The binder covers a largely hydrophobic patch on a Cache domain-containing protein from Lachnospiraceae, where the face of a β-sheet meets a flanking helix and nearby loops. It is a 63-residue minibinder that lays its own helix along this patch.

Target sequence: MDHNEEQQDEVVEHLKEIKEQGAFEKIGVVDLTGRSLDDTGKTEKIQDTEFLNSMYHNQNYVSNVQDISDTMMIAVPITRNGQVTGAIWGYYSISRI

Starting binder: MKLIYESTDKNGEYTAEVFELDDGFYLGAVVKNNGEVRGTFITKQRPEAIAYAVLRQYAEELQ

Here is the predicted structure of the unmutated complex.
């Protein structure tokens, strides 16, 4: 993920715009291997198998965020020609009006 | 049914919408500029419906 820094910077800027549009607390993208890039430019490996399996089967995924009782995570698959290539995910507060 | 959220992307191609339904649920949706509904999500929680619609809109833009 570090060998295309200009493309990552453009992705991070788009993520920040979407974060504001949907009032997300954190947002990112992930590929099917679990490699993730968030709105701050931080990369990490997601190992939540239930999340990744849902994406692989083209299903939305919603989960509690551990130790944050008011915060949920939702992920939506990104498809290309009917095949999932990754997902976009976001943390949101359930108490927001 | 009441429209409570609407946002069209910069290219005018996809619109994220959220409706408050009569039974107190929320419907998040993405509609393409040709009228085709690209995705829907029904939930009791207003923020979840908005979150879905915004993320689904972006996912459609990336296809």

Every structure here, and every gain or loss in binding, comes from computation rather than experiment. Each step is made on the current lead, the best design so far, and compared with it.

## Step 1: Y5E/L55M

Binder Y5, on the first strand, hydrogen-bonds to target Q21, while L55, midway along the binder helix, nestles among target F24, I27, I74, V76, I88 and W89. The pair of changes is strongly disfavored by the calculation. E5 finds no lasting partner, and binder S7 also lets go of Q21. M55 stays in the pocket, trading target I27 for A75. Flexible methionine may fit less snugly than leucine, but either change could be responsible.

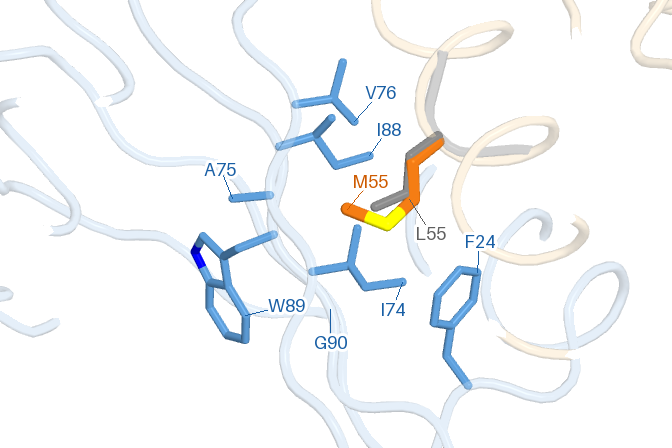
L55M, with the old side chain in gray and the new in orange, among target residues in blue, including F24, I74, V76 and I88. Only one of the repeated predictions is pictured each time, with dashes for its possible hydrogen bonds; a bond that most other predictions lack is treated as absent in the text.

## Step 2: A51M/L55M

Binder A51 lies against target F24 and Y92, one helical turn from L55 in its hydrophobic pocket. The predicted effect is strongly negative. The model cannot place this binder reliably, so there are no new contacts to read. A long side chain replacing alanine might hold the helix off the sheet.

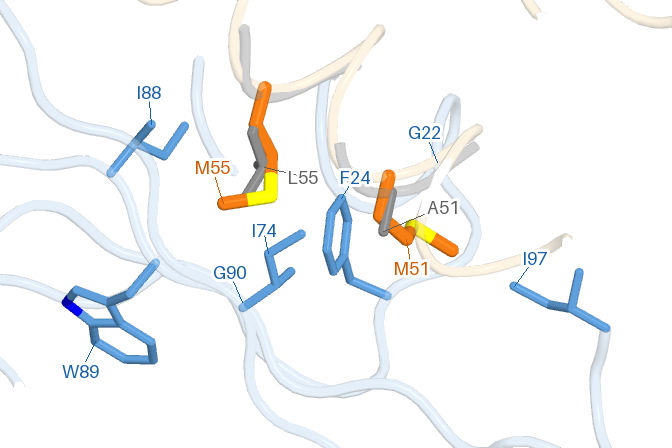
A51M/L55M with target residues including F24, I74, I88 and W89.

## Step 3: E48K/L62R

Near opposite ends of the binder helix, E48 rests on target Y92, and L62 touches target I78 while its backbone hydrogen-bonds to R80. By the model, this variant is far less likely to bind. No dependable arrangement of the complex emerges. Both changes add positive charge, and arginine might be repelled by target R80, though that is conjecture.

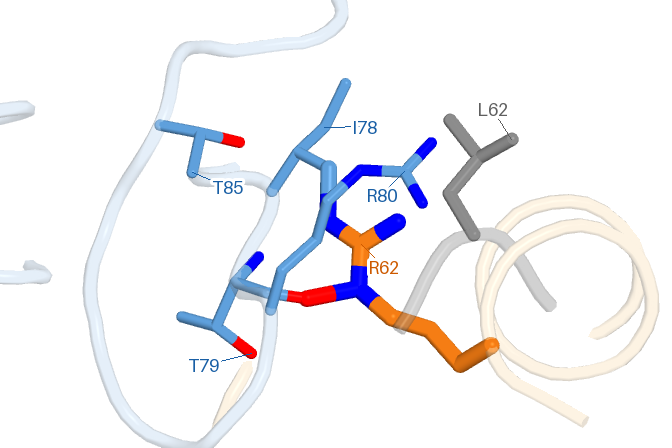
L62R beside target I78, T79, R80 and T85.

## Step 4: Y5H/L55H

Histidine replaces both binder Y5, the partner of target Q21, and binder L55, enclosed by target F24, V76 and their neighbors. The calculation strongly disfavors the result and leaves the binder's position uncertain. A polar imidazole is probably a poor match for the greasy pocket, although its cost cannot be separated from the loss of tyrosine.

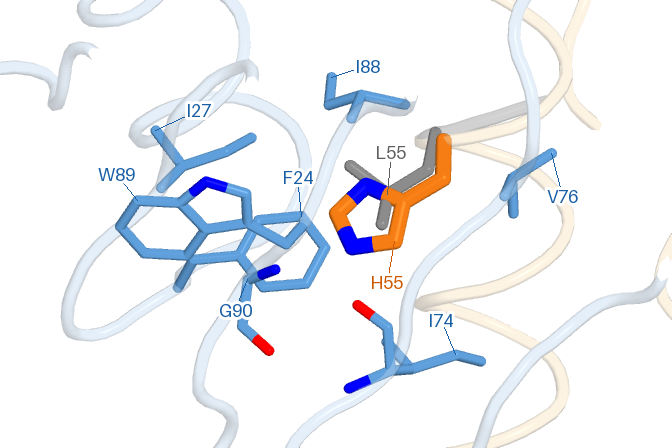
L55H with target residues including F24, I27, V76 and I88.

## Step 5: L55V/Q57L

This step shortens binder L55, which reaches across the pocket, and replaces binder Q57, which hydrogen-bonds to target Q21. The predicted effect is large and negative. V55 keeps target F24, V76 and I88 but falls short of I27, I74 and W89. L57 only grazes Q21, and binder Y5 and V54 also lose contacts there. An underfilled pocket and a loosened edge may both contribute.

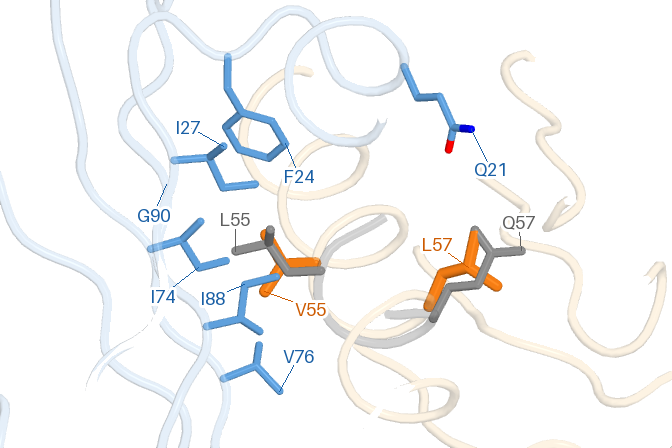
L55V/Q57L with target residues including Q21, F24, V76 and I88.

## Step 6: Q45K/L55M

Binder Q45, in the loop before the helix, leans on target I94, while L55 occupies the central pocket. The model makes binding much less likely with these changes. K45 merely brushes target M72 and I94, and M55 again misses I27. Every variant carrying this methionine has fared badly, which casts suspicion on it, though it never appears alone.

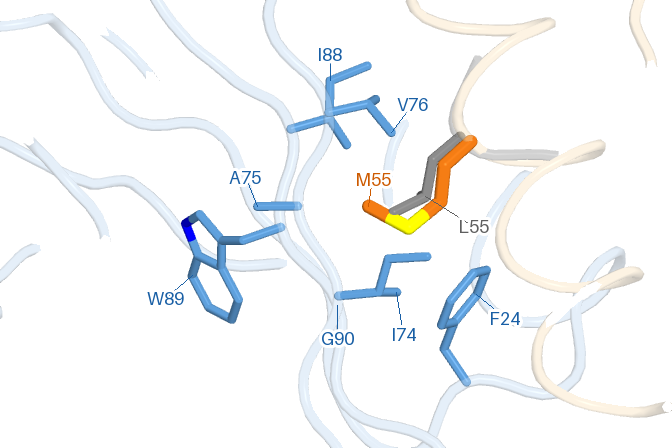
L55M amid target residues including F24, I74, V76 and W89.

## Step 7: E48D/L55E

Binder E48, lying on target Y92, is shortened, and L55, among the hydrophobic side chains of the target sheet, becomes an acid. This combination is heavily disfavored by the calculation. New hydrogen bonds do form, from D48 to target Y92 and from E55 to the backbone of target G90. They probably cannot repay the cost of stripping water from a carboxylate and burying it among nonpolar groups.

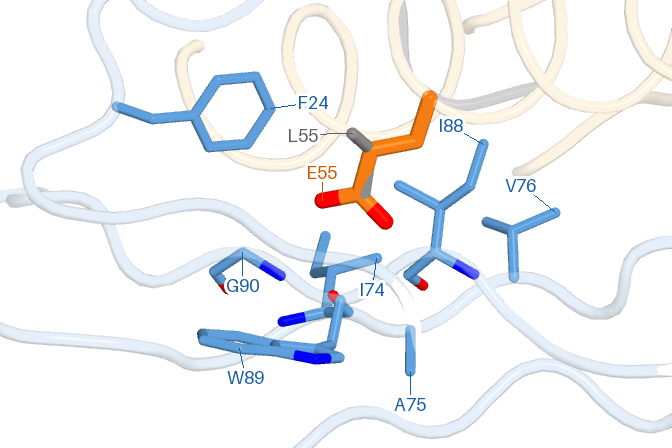
L55E with target residues including F24, I74, I88 and G90.

## Step 8: F41W/L55P

Binder F41, on the fourth strand, skims target N60 and V62, whereas L55 is lodged against target F24 and the sheet. The predicted effect is sharply negative, and the model settles on no trustworthy complex. Proline lacks the amide hydrogen needed in mid-helix, so it may distort the main binding element. The tryptophan's contribution is unclear.

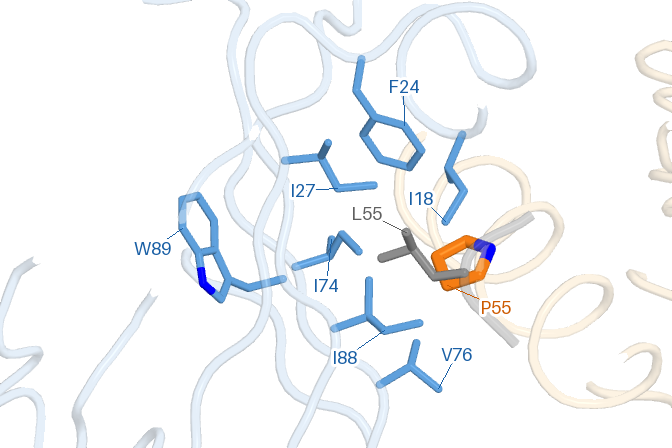
L55P with target residues including F24, I27, I74 and V76.

## Step 9: Q45D/P47N

Around the start of the binder helix, Q45 touches target I94, and P47 lies against target Y92, I94 and R96. The calculation favors this pair, which becomes the current lead. D45 keeps I94 and hydrogen-bonds to target S95, including its backbone, while N47 bonds to the backbone of target S93. The backbone of binder R46 also engages S95, although Y5 loses a bond to target Q21. Short polar side chains seem well suited to this stretch of exposed main chain.

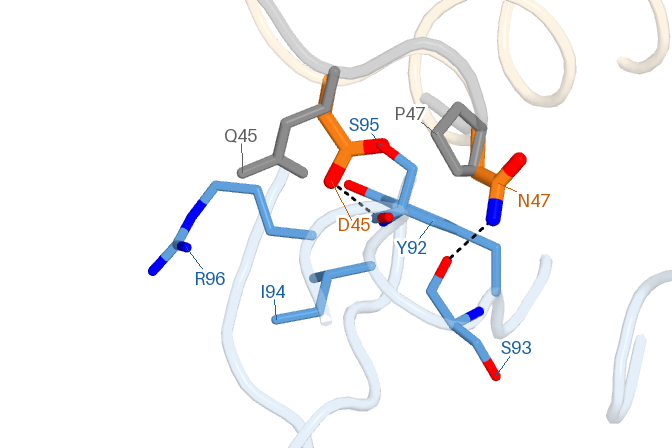
Q45D/P47N alongside target Y92, S93, I94, S95 and R96.

## Step 10: I50R/V54L

Binder I50 has no persistent contact with the target, and V54, a turn later, meets target Q21, G22 and F24. The predicted effect is positive, so both changes are carried forward. R50 hydrogen-bonds to the backbone of G22, L54 retains Q21 and F24, and binder K10 gains a salt bridge to target E17. Hydrogen bonds from binder Y5, R46 and Q57 are lost. Arginine plausibly suits the end of the target helix, where backbone carbonyls are left free.

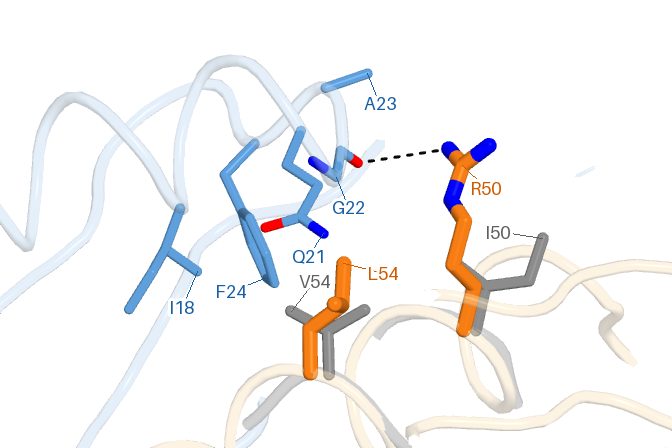
I50R/V54L next to target I18, Q21, G22, A23 and F24.

## Step 11: L55D/Y58F

Binder L55 fills the central pocket, and Y58 lies next door against target H14, I18 and I88. The variant is much less likely to bind, by the model, and cannot be positioned with confidence. Burying aspartate seems a greater liability than removing the tyrosine hydroxyl, but the two are not tested separately.

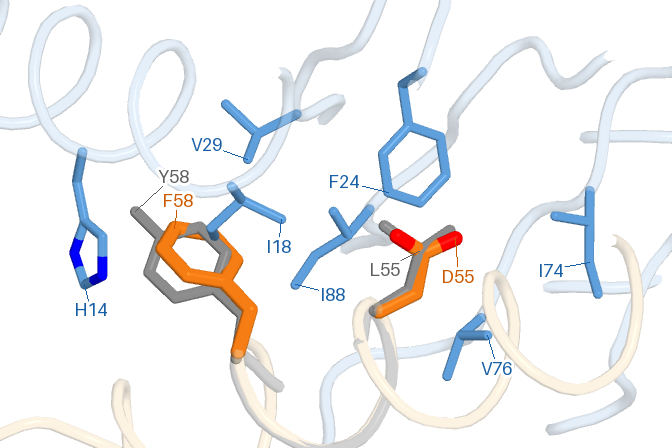
L55D/Y58F laid onto the earlier design's pose, with target residues including H14, I18, F24 and I88.

## Step 12: E48W/L54M

In the current lead, E48 contacts target V62 and Y92, and L54 contacts target Q21 and F24. The calculation disfavors these replacements by a wide margin. W48 spreads over target M72, M73, I74, Y92 and I94, while M54 leaves F24 for I18 and G22. Binder K10 loses its salt bridge, and D45 its bond to the backbone of target S95. The bulky indole may gain its contacts by displacing better ones.

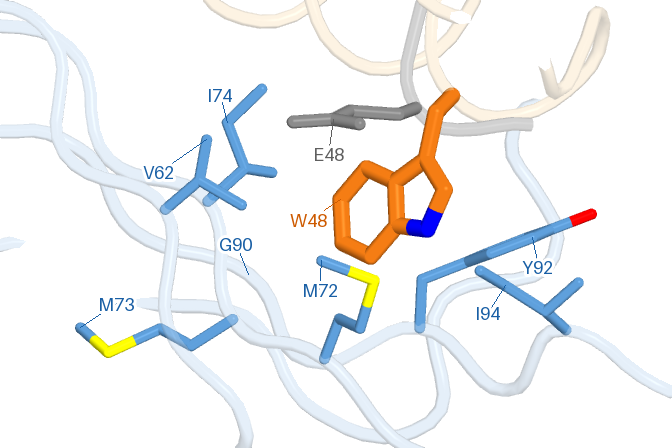
E48W among target residues including M72, I74, Y92 and I94.

## Step 13: R46K/N47I

Binder R46 only brushes target S95 and I97, while N47 touches S95 and bonds to the backbone of target S93. Here the predicted effect is negative. K46 makes no stable contact, and I47 rests on target Y92, to which binder E48 gains a hydrogen bond. Isoleucine's side chain cannot reproduce the bond to S93, a likely source of the setback.

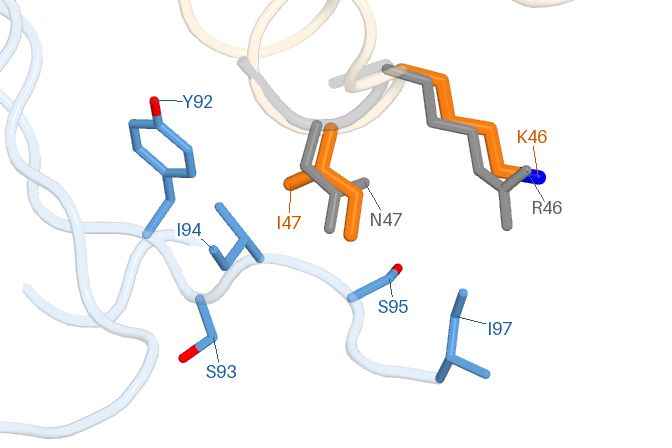
R46K/N47I beside target Y92, S93, I94, S95 and I97.

## Step 14: Y5F/L62Q

By now binder Y5 just grazes target Q21, and L62 sits against target I78. By the model, the new design is more likely to bind, and it becomes the current lead. F5 remains peripheral, while Q62 keeps I78 and restores the backbone hydrogen bond to target R80. Binder Y58 extends to target V29 and I78, although some packing by binder F41, E48 and Q63 is lost. The end of the helix may be better seated, but neither change can claim the gain alone.

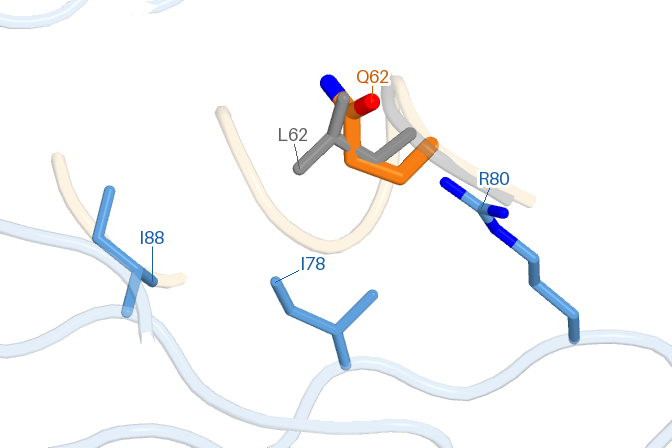
L62Q with target I78, R80 and I88.

## Step 15: S7D/Y58I

Binder S7 makes only glancing contact with target Q21, whereas Y58 spans target H14, I18, V29, I78 and I88. The pair is strongly disfavored by the calculation. D7 has no regular partner, and I58 retains only I18 and I88. The smaller, branched side chain probably leaves empty space where the ring bridges the target's helix and sheet.

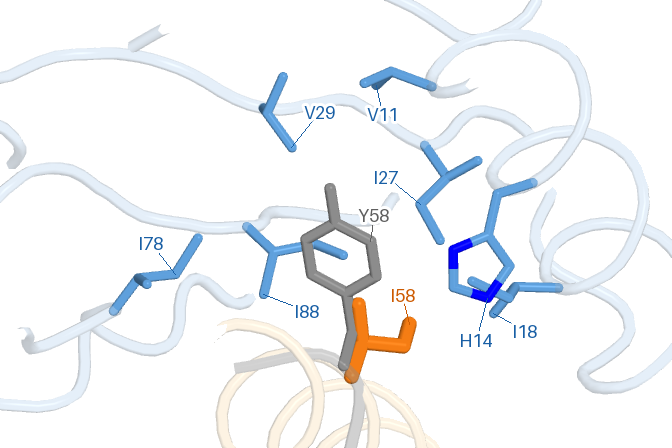
Y58I among target residues including H14, I18, V29, I78 and I88.

## Step 16: N47R/Y52F

Binder N47 holds the backbone of target S93, and Y52 lies on target V76. Changing them has a negative predicted effect. R47 runs along target Y92 and bonds to the backbone of I97 instead, F52 shifts to target N60, and binder D45 loses its backbone bond and packing with target S95. As with isoleucine, replacing asparagine appears to upset the close polar fit here.

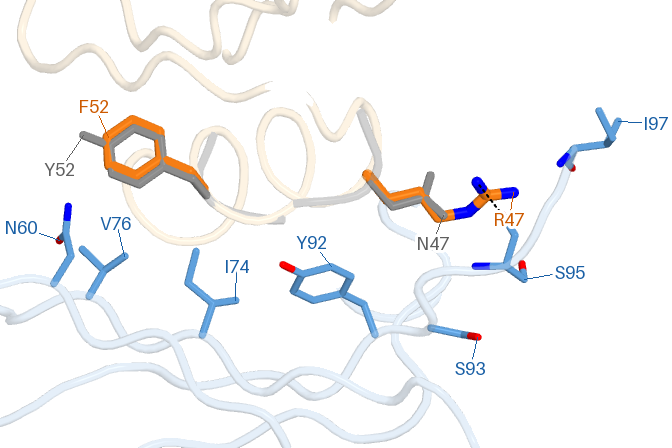
N47R/Y52F with target residues including N60, V76, Y92, S93 and I97.

## Step 17: E48V/Q63N

Binder E48 lies on target Y92, and the terminal Q63 hydrogen-bonds to target T79. The model finds this variant far less likely to bind. V48 still touches Y92, but N63 scarcely reaches T79, and binder D45 loses contacts with target I94 and S95. Valine's poor fit to helices and asparagine's shorter reach may loosen both ends of the interface.

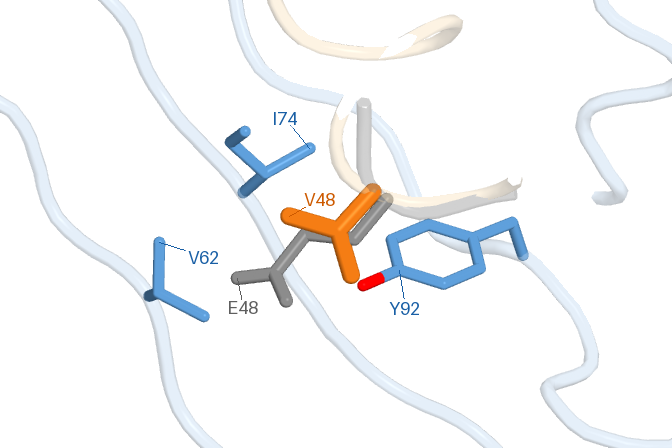
E48V beside target V62, I74 and Y92.

## The resulting design and the target's preferences

The best design is the one from step 14, carrying Y5F/Q45D/P47N/I50R/V54L/L62Q. The calculation favors it strongly over the start and models its interface with confidence.

Final binder: MKLIFESTDKNGEYTAEVFELDDGFYLGAVVKNNGEVRGTFITKDRNEARAYALLRQYAEEQQ

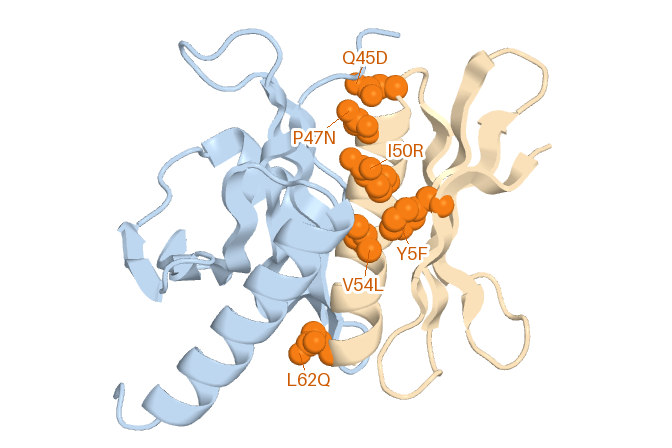
The whole final complex, with the target in pale blue, the binder in pale orange and side chains that differ from the start as orange spheres.

The predictions favor a binder helix with a hydrophobic center and polar ends. L55 fills the pocket around target F24, V76 and I88, with aromatic Y58 beside it and small A51 against target F24 and Y92. Every variant replacing these residues is strongly disfavored, although each contains a second change. Binder Y52, L54, R56 and A59 complete the packing.

At the rim, the model prefers hydrogen bonds to the target backbone: short polar D45 and N47 to target S95 and S93, and long R50 to target G22. It also favors designs that keep E48 on target Y92 and place glutamines at binder positions 62 and 63, against target I78 to R80.

The predictions argue against charge, proline or a shorter side chain at binder position 55, a smaller residue at 58, and extra bulk at 48 or 51. Added contacts are not expected to help if they come at the expense of the hydrophobic center or the bonds around it.